# Redesigning a nanobody against the STY0301 family protein from Caulobacter

The target is the STY0301 family protein from Caulobacter, possibly one domain of it.

Target sequence: MRRYLLSMIAVGTMMTATAAHAVQMSCPASQKSKALNAASLFDGPPEGMVELRPEEGKEKNGLLRTYWMLGDIHKAGRVPHLVCGYEDGGQVVMKLGKTVRACIRFVRTDKKGASSVFSVRCE

Starting nanobody sequence: QVQLVESGGGLVRPGGSLRLSCAASGSTFSIYSMGWYRQAPGKQRELVARIFTSGITFYADSVKGRFTISRDNAKNAVYLQMNSLKPEDTAVYYCNARDSVSSSTQYWGQGTQVTVSS

The two are predicted to dock like this:
């Protein structure tokens, strides 16, 4: 009885996990101990080489926000793919289901003018 | 309009290395997806490596782990570092620029010969 009640309390805290209107997909911050440094979206599989041009948002706190709206791709029955690139050239490819409406990519520029992707989140 | 000029080709022994360079002039370099293709005698031209405006890359399976594509937007240049070269890498190597927004617009260099031979 007491163990069951503690399990129900723990189940209550699971309600903070991945709501449908929160981040559904993101680039891992690292892969094989190498940091994320590039990311883009493709219309269809990346082998088709249709890279999507992002819209530029505002820069805040040294991070430039760029974004893609995915509604038209989904309407056309095609599947957007997120590709995440890492410092050693490793890459991760993720298909984005129809519930993913947009992705935001945050780009950091260092003091020497070099740019890298800090993070990507898709909602 | 973009002009592309390759350099760095030559004769090298198996296991050796070469670095190809492609200098671009003309329109804004940073909006182009850049690629290296190669064509051996009697074969179709094939993709070797491509680097997109985002920095995302793709490699032919035959060159993965041996070749590295890179770009320098400040110098309007793209490079192909070729390591552990094999006789089957012998070909004319071509630089390619493609507008990522308009897939119908492409530019090609004249090519540079790479020969891997004992």
């Amino acid at each position: 009885m007491r163990r069951y009640l503690l399990s129900m309390i723990a189940v209550g805290t699971m309600m903070t996990a991945t709501a449908a209107h929160a981040v559904q997909m993101s680039c891992p911050a690292s892969q094989k101990s190498k940091a994320l440094n590039a990311a883009s979206l493709f219309d269809g599989p990346p082998e088709g080489m249709v890279e999507l041009r992002p819209e530029e948002g505002k820069e805040k706190n040294g991070l430039l926000r760029t974004y893609w709206m995915l509604g038209d791709i989904h309407k056309a029955g095609r599947v957007p793919h997120l590709v995440c690139g890492y410092e050693d050239g490793g890459q991760v490819v993720m298909k984005l289901g129809k519930t993913v409406r947009a992705c935001i990519r945050f780009v950091r520029t260092d003091k020497k003018g070099a740019s890298s992707v800090f993070s990507v989140r898709c909602e | 309009q973009v002009q592309l000029v390759e350099s760095g080709g030559g004769l090298v022994r198996p296991g050796g290395s070469l670095r190809l360079s492609c200098a671009a002039s003309g329109s804004t370099f940073s909006i182009y997806s850049m690629g290296w293709y190669r064509q051996a005698p009697g074969k179709q031209r094939e993709l070797v490596a491509r680097i997109f405006t985002s920095g995302i890359t793709f490699y032919a399976d035959s060159v993965k782990g041996r070749f590295t594509i890179s770009r320098d937007n400040a110098k309007n240049a793209v490079y192909l570092q070729m390591n552990s070269l094999k006789p089957e890498d012998t070909a004319v190597y071509y630089c390619n620029a493609r507008d990522s927004v308009s897939s119908s617009t492409q530019y090609w260099g004249q090519g540079t010969q790479v020969t891997v031979s004992s």

Every structure and binding effect described here was computed, and none was tested by experiment. Residues are numbered sequentially along each chain.

## I31V

The first edit shortened a greasy side chain in CDR1. In the starting design, the binder's Ile31 only grazed the target's Arg53.

The edit was predicted to be neutral, and the starting design remained the working design. Val31 kept no lasting contact with the target. Since so little was lost, this position probably contributes little to binding, at least when one small hydrophobic residue replaces another.

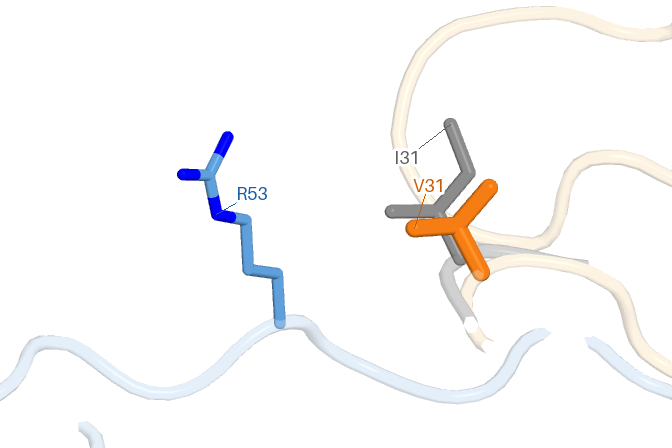
Close-up of I31V, with the old side chain in gray, the new one in orange and the target's Arg53 in blue. Each close-up shows one of several predicted models, with close polar atoms joined by dashes; the text follows the consensus of the predictions, so the two can differ.

## F52L

Phe52 lies in CDR2. In the working design its ring rested against the target's Phe42, Met49 and Glu51. The edit kept the side chain hydrophobic but removed the aromatic ring.

This mutant was predicted to be strongly deleterious and was set aside. The model did not settle on a trustworthy placement for it, so there are no new contacts to interpret. One possible reason is that leucine cannot replace the flat aromatic surface that phenylalanine offered to Phe42.

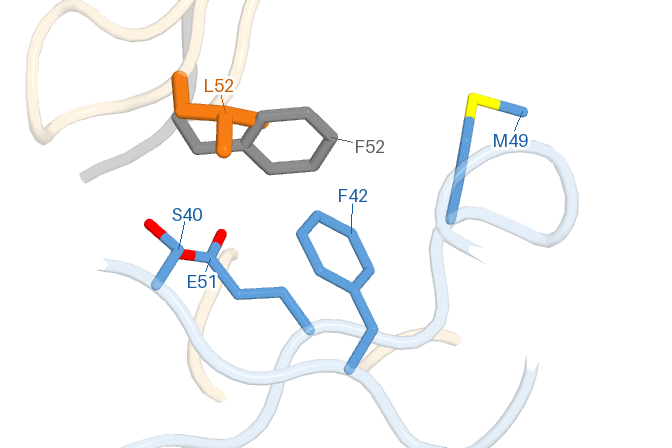
Close-up of F52L, with the target's Ser40, Phe42, Met49 and Glu51.

## S54Y and D99N

This mutant carried two edits. In CDR2, Ser54 had hydrogen-bonded to the target's Glu51, and it became tyrosine. In CDR3, Asp99 had no lasting contact, and it became asparagine, which removed its negative charge.

Together the edits were predicted to be deleterious, so the working design did not change. Tyr54 left Glu51 and lay against the target's Arg105, while Asn99 just reached Arg53. The binder's Ile56 also gained contact with Ser40. The loss of the Glu51 hydrogen bond may have contributed, but the pair cannot show which edit did the harm.

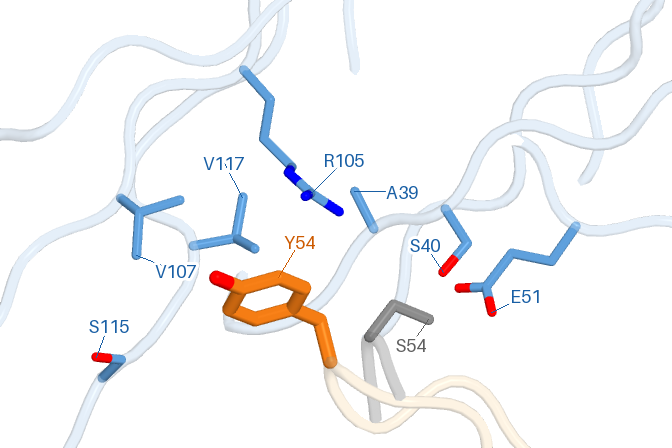
Close-up of the S54Y edit in the S54Y and D99N mutant, near the target's Glu51, Arg105, Val107, Ser115 and Val117.

## F52Q and S54Y

The next mutant again placed tyrosine at position 54, this time with glutamine at position 52. Both edits were made to the starting design, where Phe52 covered Phe42, Met49 and Glu51 of the target and Ser54 hydrogen-bonded to Glu51.

The pair was predicted to be strongly beneficial and became the working design. The binder shifted on the target. Gln52 still touched Phe42 and Glu51, and its side chain now hydrogen-bonded to the backbone of Met49 and Glu51. Tyr54 spread over Arg105, Val107, Ser115 and Val117. Elsewhere in the binder, Ser33 and Arg50 reached Val50, and Leu47 reached Gly48. A polar side chain at 52 and an aromatic one at 54 appear to suit these two patches, though the edits were not tested apart.

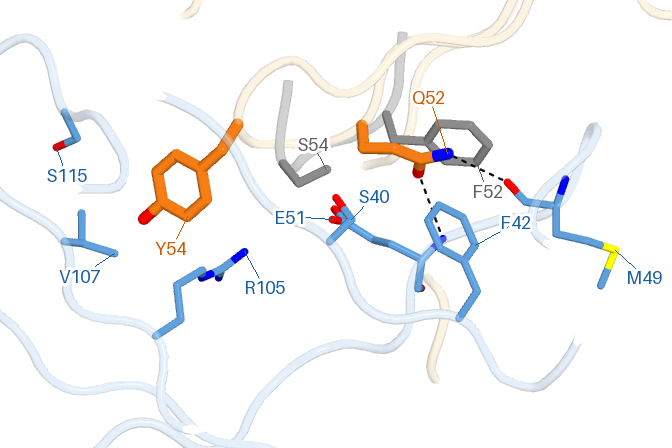
Close-up of F52Q and S54Y, with the target's Phe42, Met49, Glu51, Arg105, Val107 and Ser115.

## Q52N and R98M

Two edits were made to the new working design. Gln52, with its contacts to Phe42 and Glu51 and its hydrogen bonds to the backbone of Met49 and Glu51, became the shorter asparagine. Arg98 in CDR3, which rested on the target's Val50, became the uncharged methionine.

The model predicted a strongly deleterious effect, and the working design stood. No reliable placement emerged for either new side chain. Asparagine keeps the same polar group on a shorter side chain, so it may not reach as glutamine did. However, the change at Arg98 could be equally responsible.

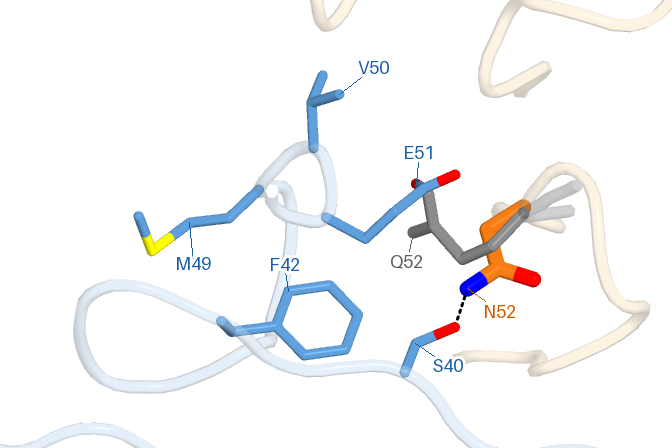
Close-up of the Q52N edit in the Q52N and R98M mutant, with the target's Phe42, Met49, Val50 and Glu51.

## S33N

Ser33, in CDR1, sat against the target's Val50 in the working design. This edit replaced it with asparagine, which is larger and more polar.

The prediction was strongly deleterious, and the edit was dropped. Without a dependable modelled position for Asn33, the contacts cannot explain the result. A reasonable inference is that a bulkier polar group fits poorly beside a hydrophobic valine.

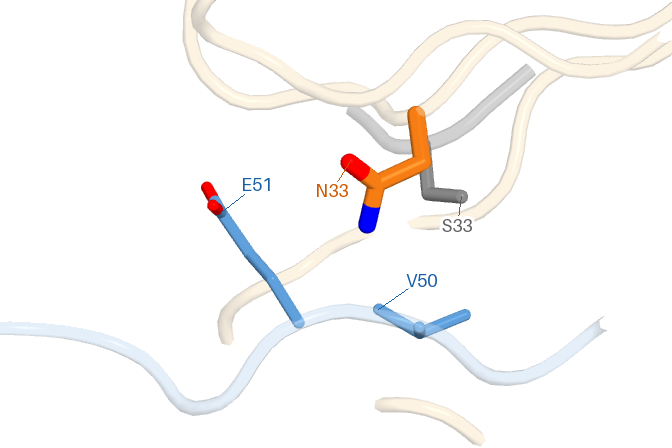
Close-up of S33N, with the target's Val50 and Glu51.

## G55S

Gly55 is in CDR2, between Tyr54 and Ile56. It made only faint contact with the target's Ala38 and Gln91. The edit added a small polar side chain.

Its predicted effect was neutral, and the working design was kept. Ser55 made the same faint contacts as the glycine before it. The added hydroxyl probably had little to interact with here.

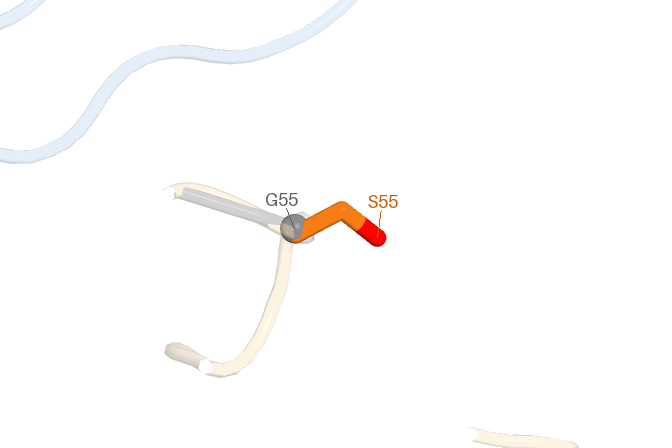
Close-up of G55S, where no target residue lies close enough to be drawn.

## V101A

Val101, in CDR3, packed against the target's Arg53 in the working design. The edit trimmed it to alanine.

This change was predicted to be beneficial, and the mutant became the working design. Ala101 moved its contact to Val50 and formed a backbone-to-backbone hydrogen bond with Glu51. The smaller side chain may have let this part of CDR3 settle closer to the target's loop.

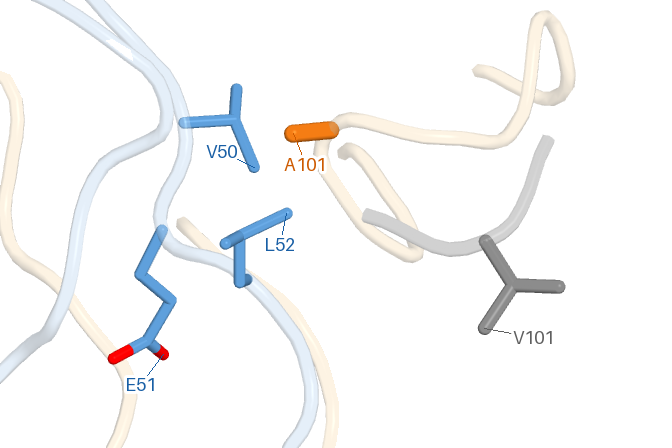
Close-up of V101A, with the old binder laid onto the new pose, near the target's Val50, Glu51 and Leu52.

## Q52H

This edit returned to position 52, where Gln52 touched Phe42 and Glu51 and hydrogen-bonded to the backbone of Met49 and Glu51. Histidine is also polar, but it carries a ring.

The mutant was predicted to be strongly deleterious, leaving the working design in place. His52 still touched Phe42 and Glu51 and added Val50, but both backbone hydrogen bonds disappeared. Several neighboring contacts went too: Leu47 with Gly48, Arg50 with Val50, and Tyr54 with Ser115. Losing those hydrogen bonds is the likeliest reason, since surface contact alone did not make up for them.

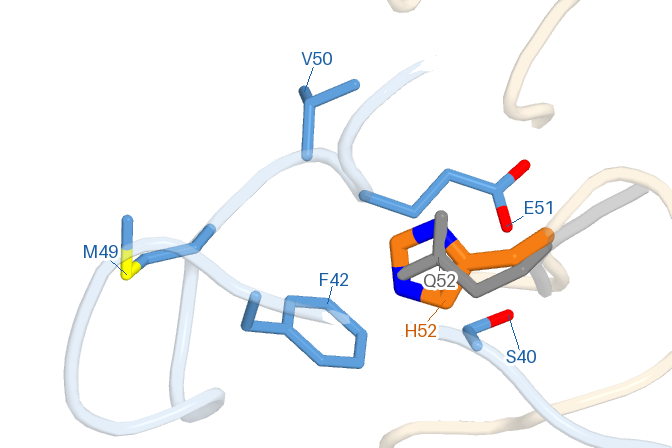
Close-up of Q52H, with the target's Phe42, Met49, Val50 and Glu51.

## S33W

Position 33 was edited again, this time from serine to the largest natural side chain. In the working design, Ser33 still rested against Val50.

A strongly deleterious effect was predicted, and the edit was not kept. The modelled placement was too uncertain to assign contacts to Trp33. Size is the probable problem, because the small serine already sat directly against the target.

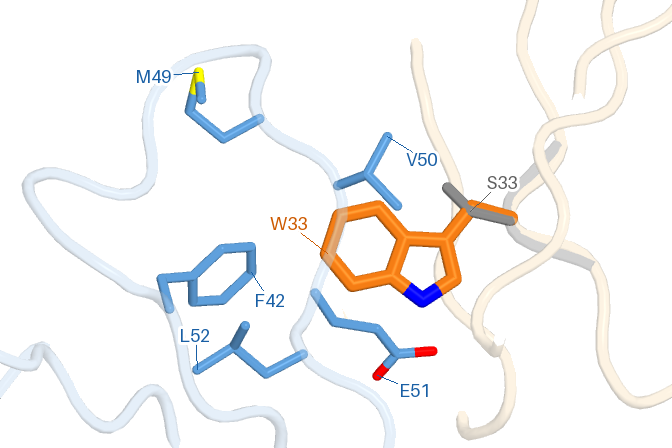
Close-up of S33W, with the mutant laid onto the earlier design's pose, near the target's Phe42, Met49, Val50, Glu51 and Leu52.

## F58M and S100Y

This mutant combined two edits. Phe58, at the end of CDR2, packed on the target's Glu47 and Gly48, and it became methionine. Ser100 in CDR3 lightly touched Val50, Glu51 and Arg53, and it became tyrosine.

Together they were predicted to be strongly deleterious, so neither was carried forward. Met58 slid to Phe42 and Pro46. Tyr100 made broad contact with Glu51, Leu52, Arg53 and Pro54, while the salt bridge between the binder's Asp99 and the target's Arg53 was lost. More contact at position 100 therefore did not bring a better prediction. Either the lost aromatic ring at 58 or the added bulk at 100 could be to blame.

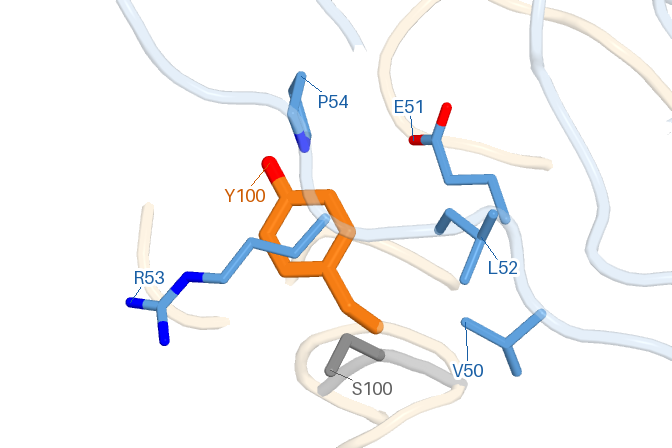
Close-up of the S100Y edit in the F58M and S100Y mutant, with the target's Val50, Glu51, Leu52, Arg53 and Pro54.

## T57G

Thr57, in CDR2, held the target's Gln91 in two ways, with one hydrogen bond from its backbone and another from its side chain. Glycine has no side chain to make the second.

The edit was predicted to be strongly deleterious, and the working design was unchanged. Gly57 kept only the backbone hydrogen bond. Ile56 also lost its contact with Gln91, and Ala101 lost both its packing on Val50 and its backbone hydrogen bond with Glu51. The missing side-chain hydrogen bond is a plausible cause.

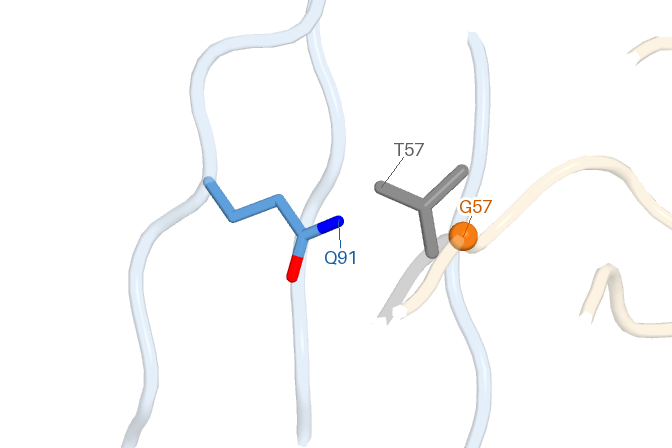
Close-up of T57G, with the target's Gln91.

## F58L

This edit tested position 58 alone. Phe58 packed on Glu47 and Gly48 of the target, and leucine kept the hydrophobic character without the ring.

The prediction was again strongly deleterious, and phenylalanine stayed. Leu58 turned to Phe42 and Pro46, as Met58 had done. Hydrophobicity alone does not seem to be enough here, and the aromatic ring probably matters.

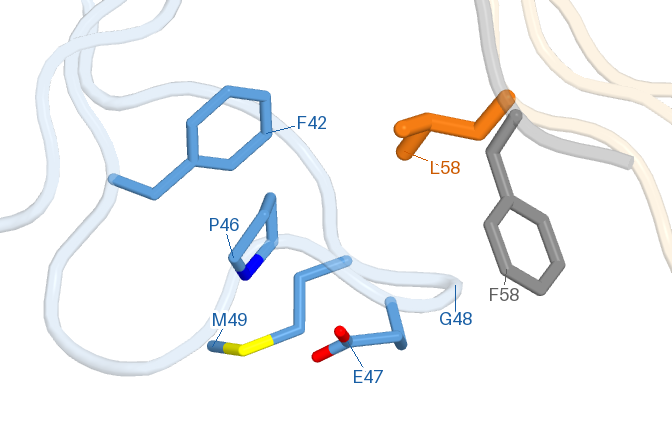
Close-up of F58L, with the target's Phe42, Pro46, Glu47, Gly48 and Met49.

## Y54W

Tyr54 lay across Arg105, Val107, Ser115 and Val117 in the working design. The edit kept an aromatic side chain but made it larger and removed the hydroxyl.

The mutant was predicted to be deleterious and was not adopted. Trp54 kept all four contacts and added Ser116. In exchange, Ile56 lost Cys84 and Ala101 lost Val50. The larger ring system may disturb its surroundings more than its extra contact helps.

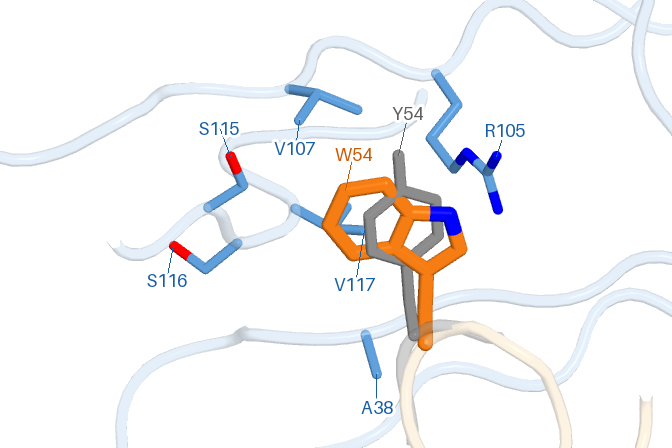
Close-up of Y54W, with the target's Ala38, Arg105, Val107, Ser115, Ser116 and Val117.

## S33A

Position 33 came up once more, with serine trimmed to alanine. Ser33 had been resting against Val50.

The predicted effect was neutral, so the working design kept its serine. Ala33 made only slight contact with Val50. The serine hydroxyl therefore seems dispensable, which fits a position where small size matters most.

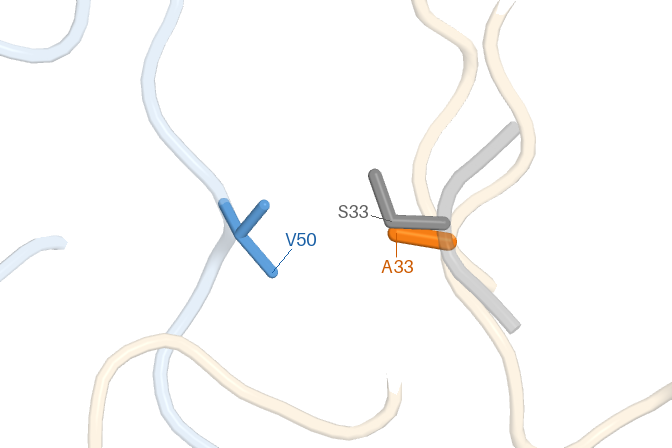
Close-up of S33A, with the target's Val50.

## D99P

In the working design, the binder's Asp99 had two links to the target's Arg53, a backbone hydrogen bond and a salt bridge. Proline removed the negative charge.

Even so, the edit was predicted to be beneficial, and this mutant became the working design. Pro99 only brushed Arg53. Next to it, the side chain of Ser100 gained a hydrogen bond to the backbone of Arg53, while Ile56 lost its contact with Phe42. The Ser100 bond may partly compensate, but the contacts do not fully explain the gain.

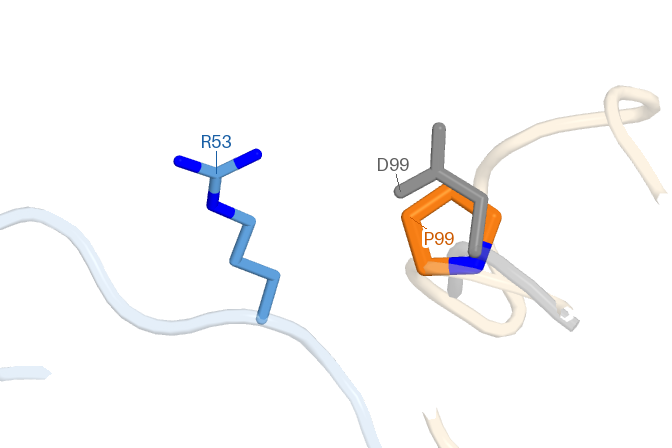
Close-up of D99P, with the target's Arg53.

## F58I

The last edit replaced Phe58, still packed on Glu47 and Gly48, with isoleucine, a branched hydrophobic residue without a ring.

It was predicted to be strongly deleterious, and the working design was retained. Ile58 held no lasting contact, and the whole binder sat differently on the target. As with leucine, a side chain without an aromatic ring appears unable to do phenylalanine's job.

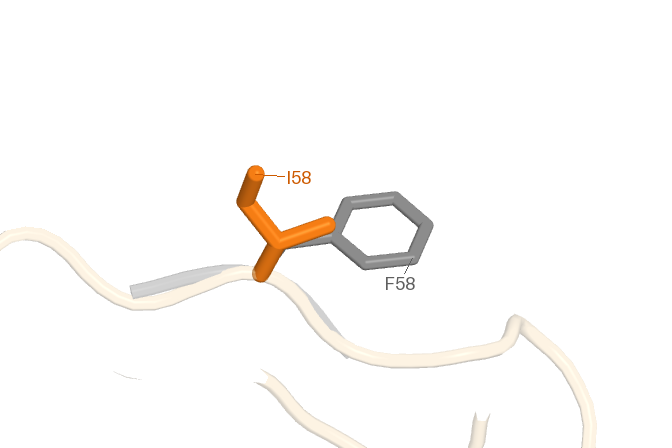
Close-up of F58I, with the old binder laid onto the new pose and no target residue close enough to be drawn.

## The final design

The best design overall was the D99P mutant, which carries F52Q, S54Y, D99P and V101A. It was predicted to be far better than the starting design, with a confidently modelled interface.

Final nanobody sequence: QVQLVESGGGLVRPGGSLRLSCAASGSTFSIYSMGWYRQAPGKQRELVARIQTYGITFYADSVKGRFTISRDNAKNAVYLQMNSLKPEDTAVYYCNARPSASSSTQYWGQGTQVTVSS

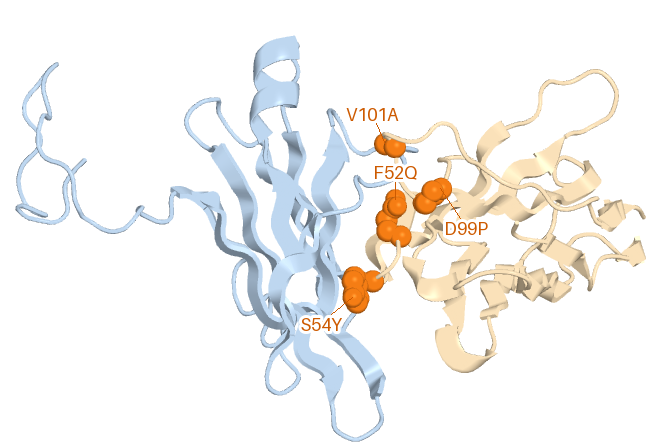
The whole final complex, with the target in pale blue, the binder in pale orange and the side chains that differ from the start as orange spheres.

## What this target wants from a binder

The predictions favor a binder whose CDR2 does most of the work, with CDR3 closing over the target's loop from Glu47 to Arg53.

Position 52 favors glutamine, which can touch Phe42 and hydrogen-bond to the backbone of Met49 and Glu51. Leucine and histidine did poorly there, as did asparagine, though that was tested only alongside R98M. Position 54 favors tyrosine against Arg105, Val107, Ser115 and Val117. Its benefit appeared only together with F52Q, and tryptophan was worse. Position 57 needs a side chain that can hydrogen-bond to Gln91, as threonine does. Position 58 favors phenylalanine over leucine and isoleucine. Ile56 supplies hydrophobic contact with Ala38, Ala39 and Val83, but it was never varied.

Position 33 should stay small, since serine and alanine were equivalent while asparagine and tryptophan were not tolerated. In CDR3, alanine was better than valine at 101, and proline was better than aspartate at 99, for reasons that remain unclear. Positions 31 and 55 tolerated the single conservative edit tried at each.

The main things to avoid are bulk beside Val50, loss of the ring at 58, and loss of the hydrogen bonds to Gln91 or to the backbone of Met49 and Glu51. Extra contact is not a reliable guide by itself, because the larger side chain at 54 gained contacts and was still predicted to be worse.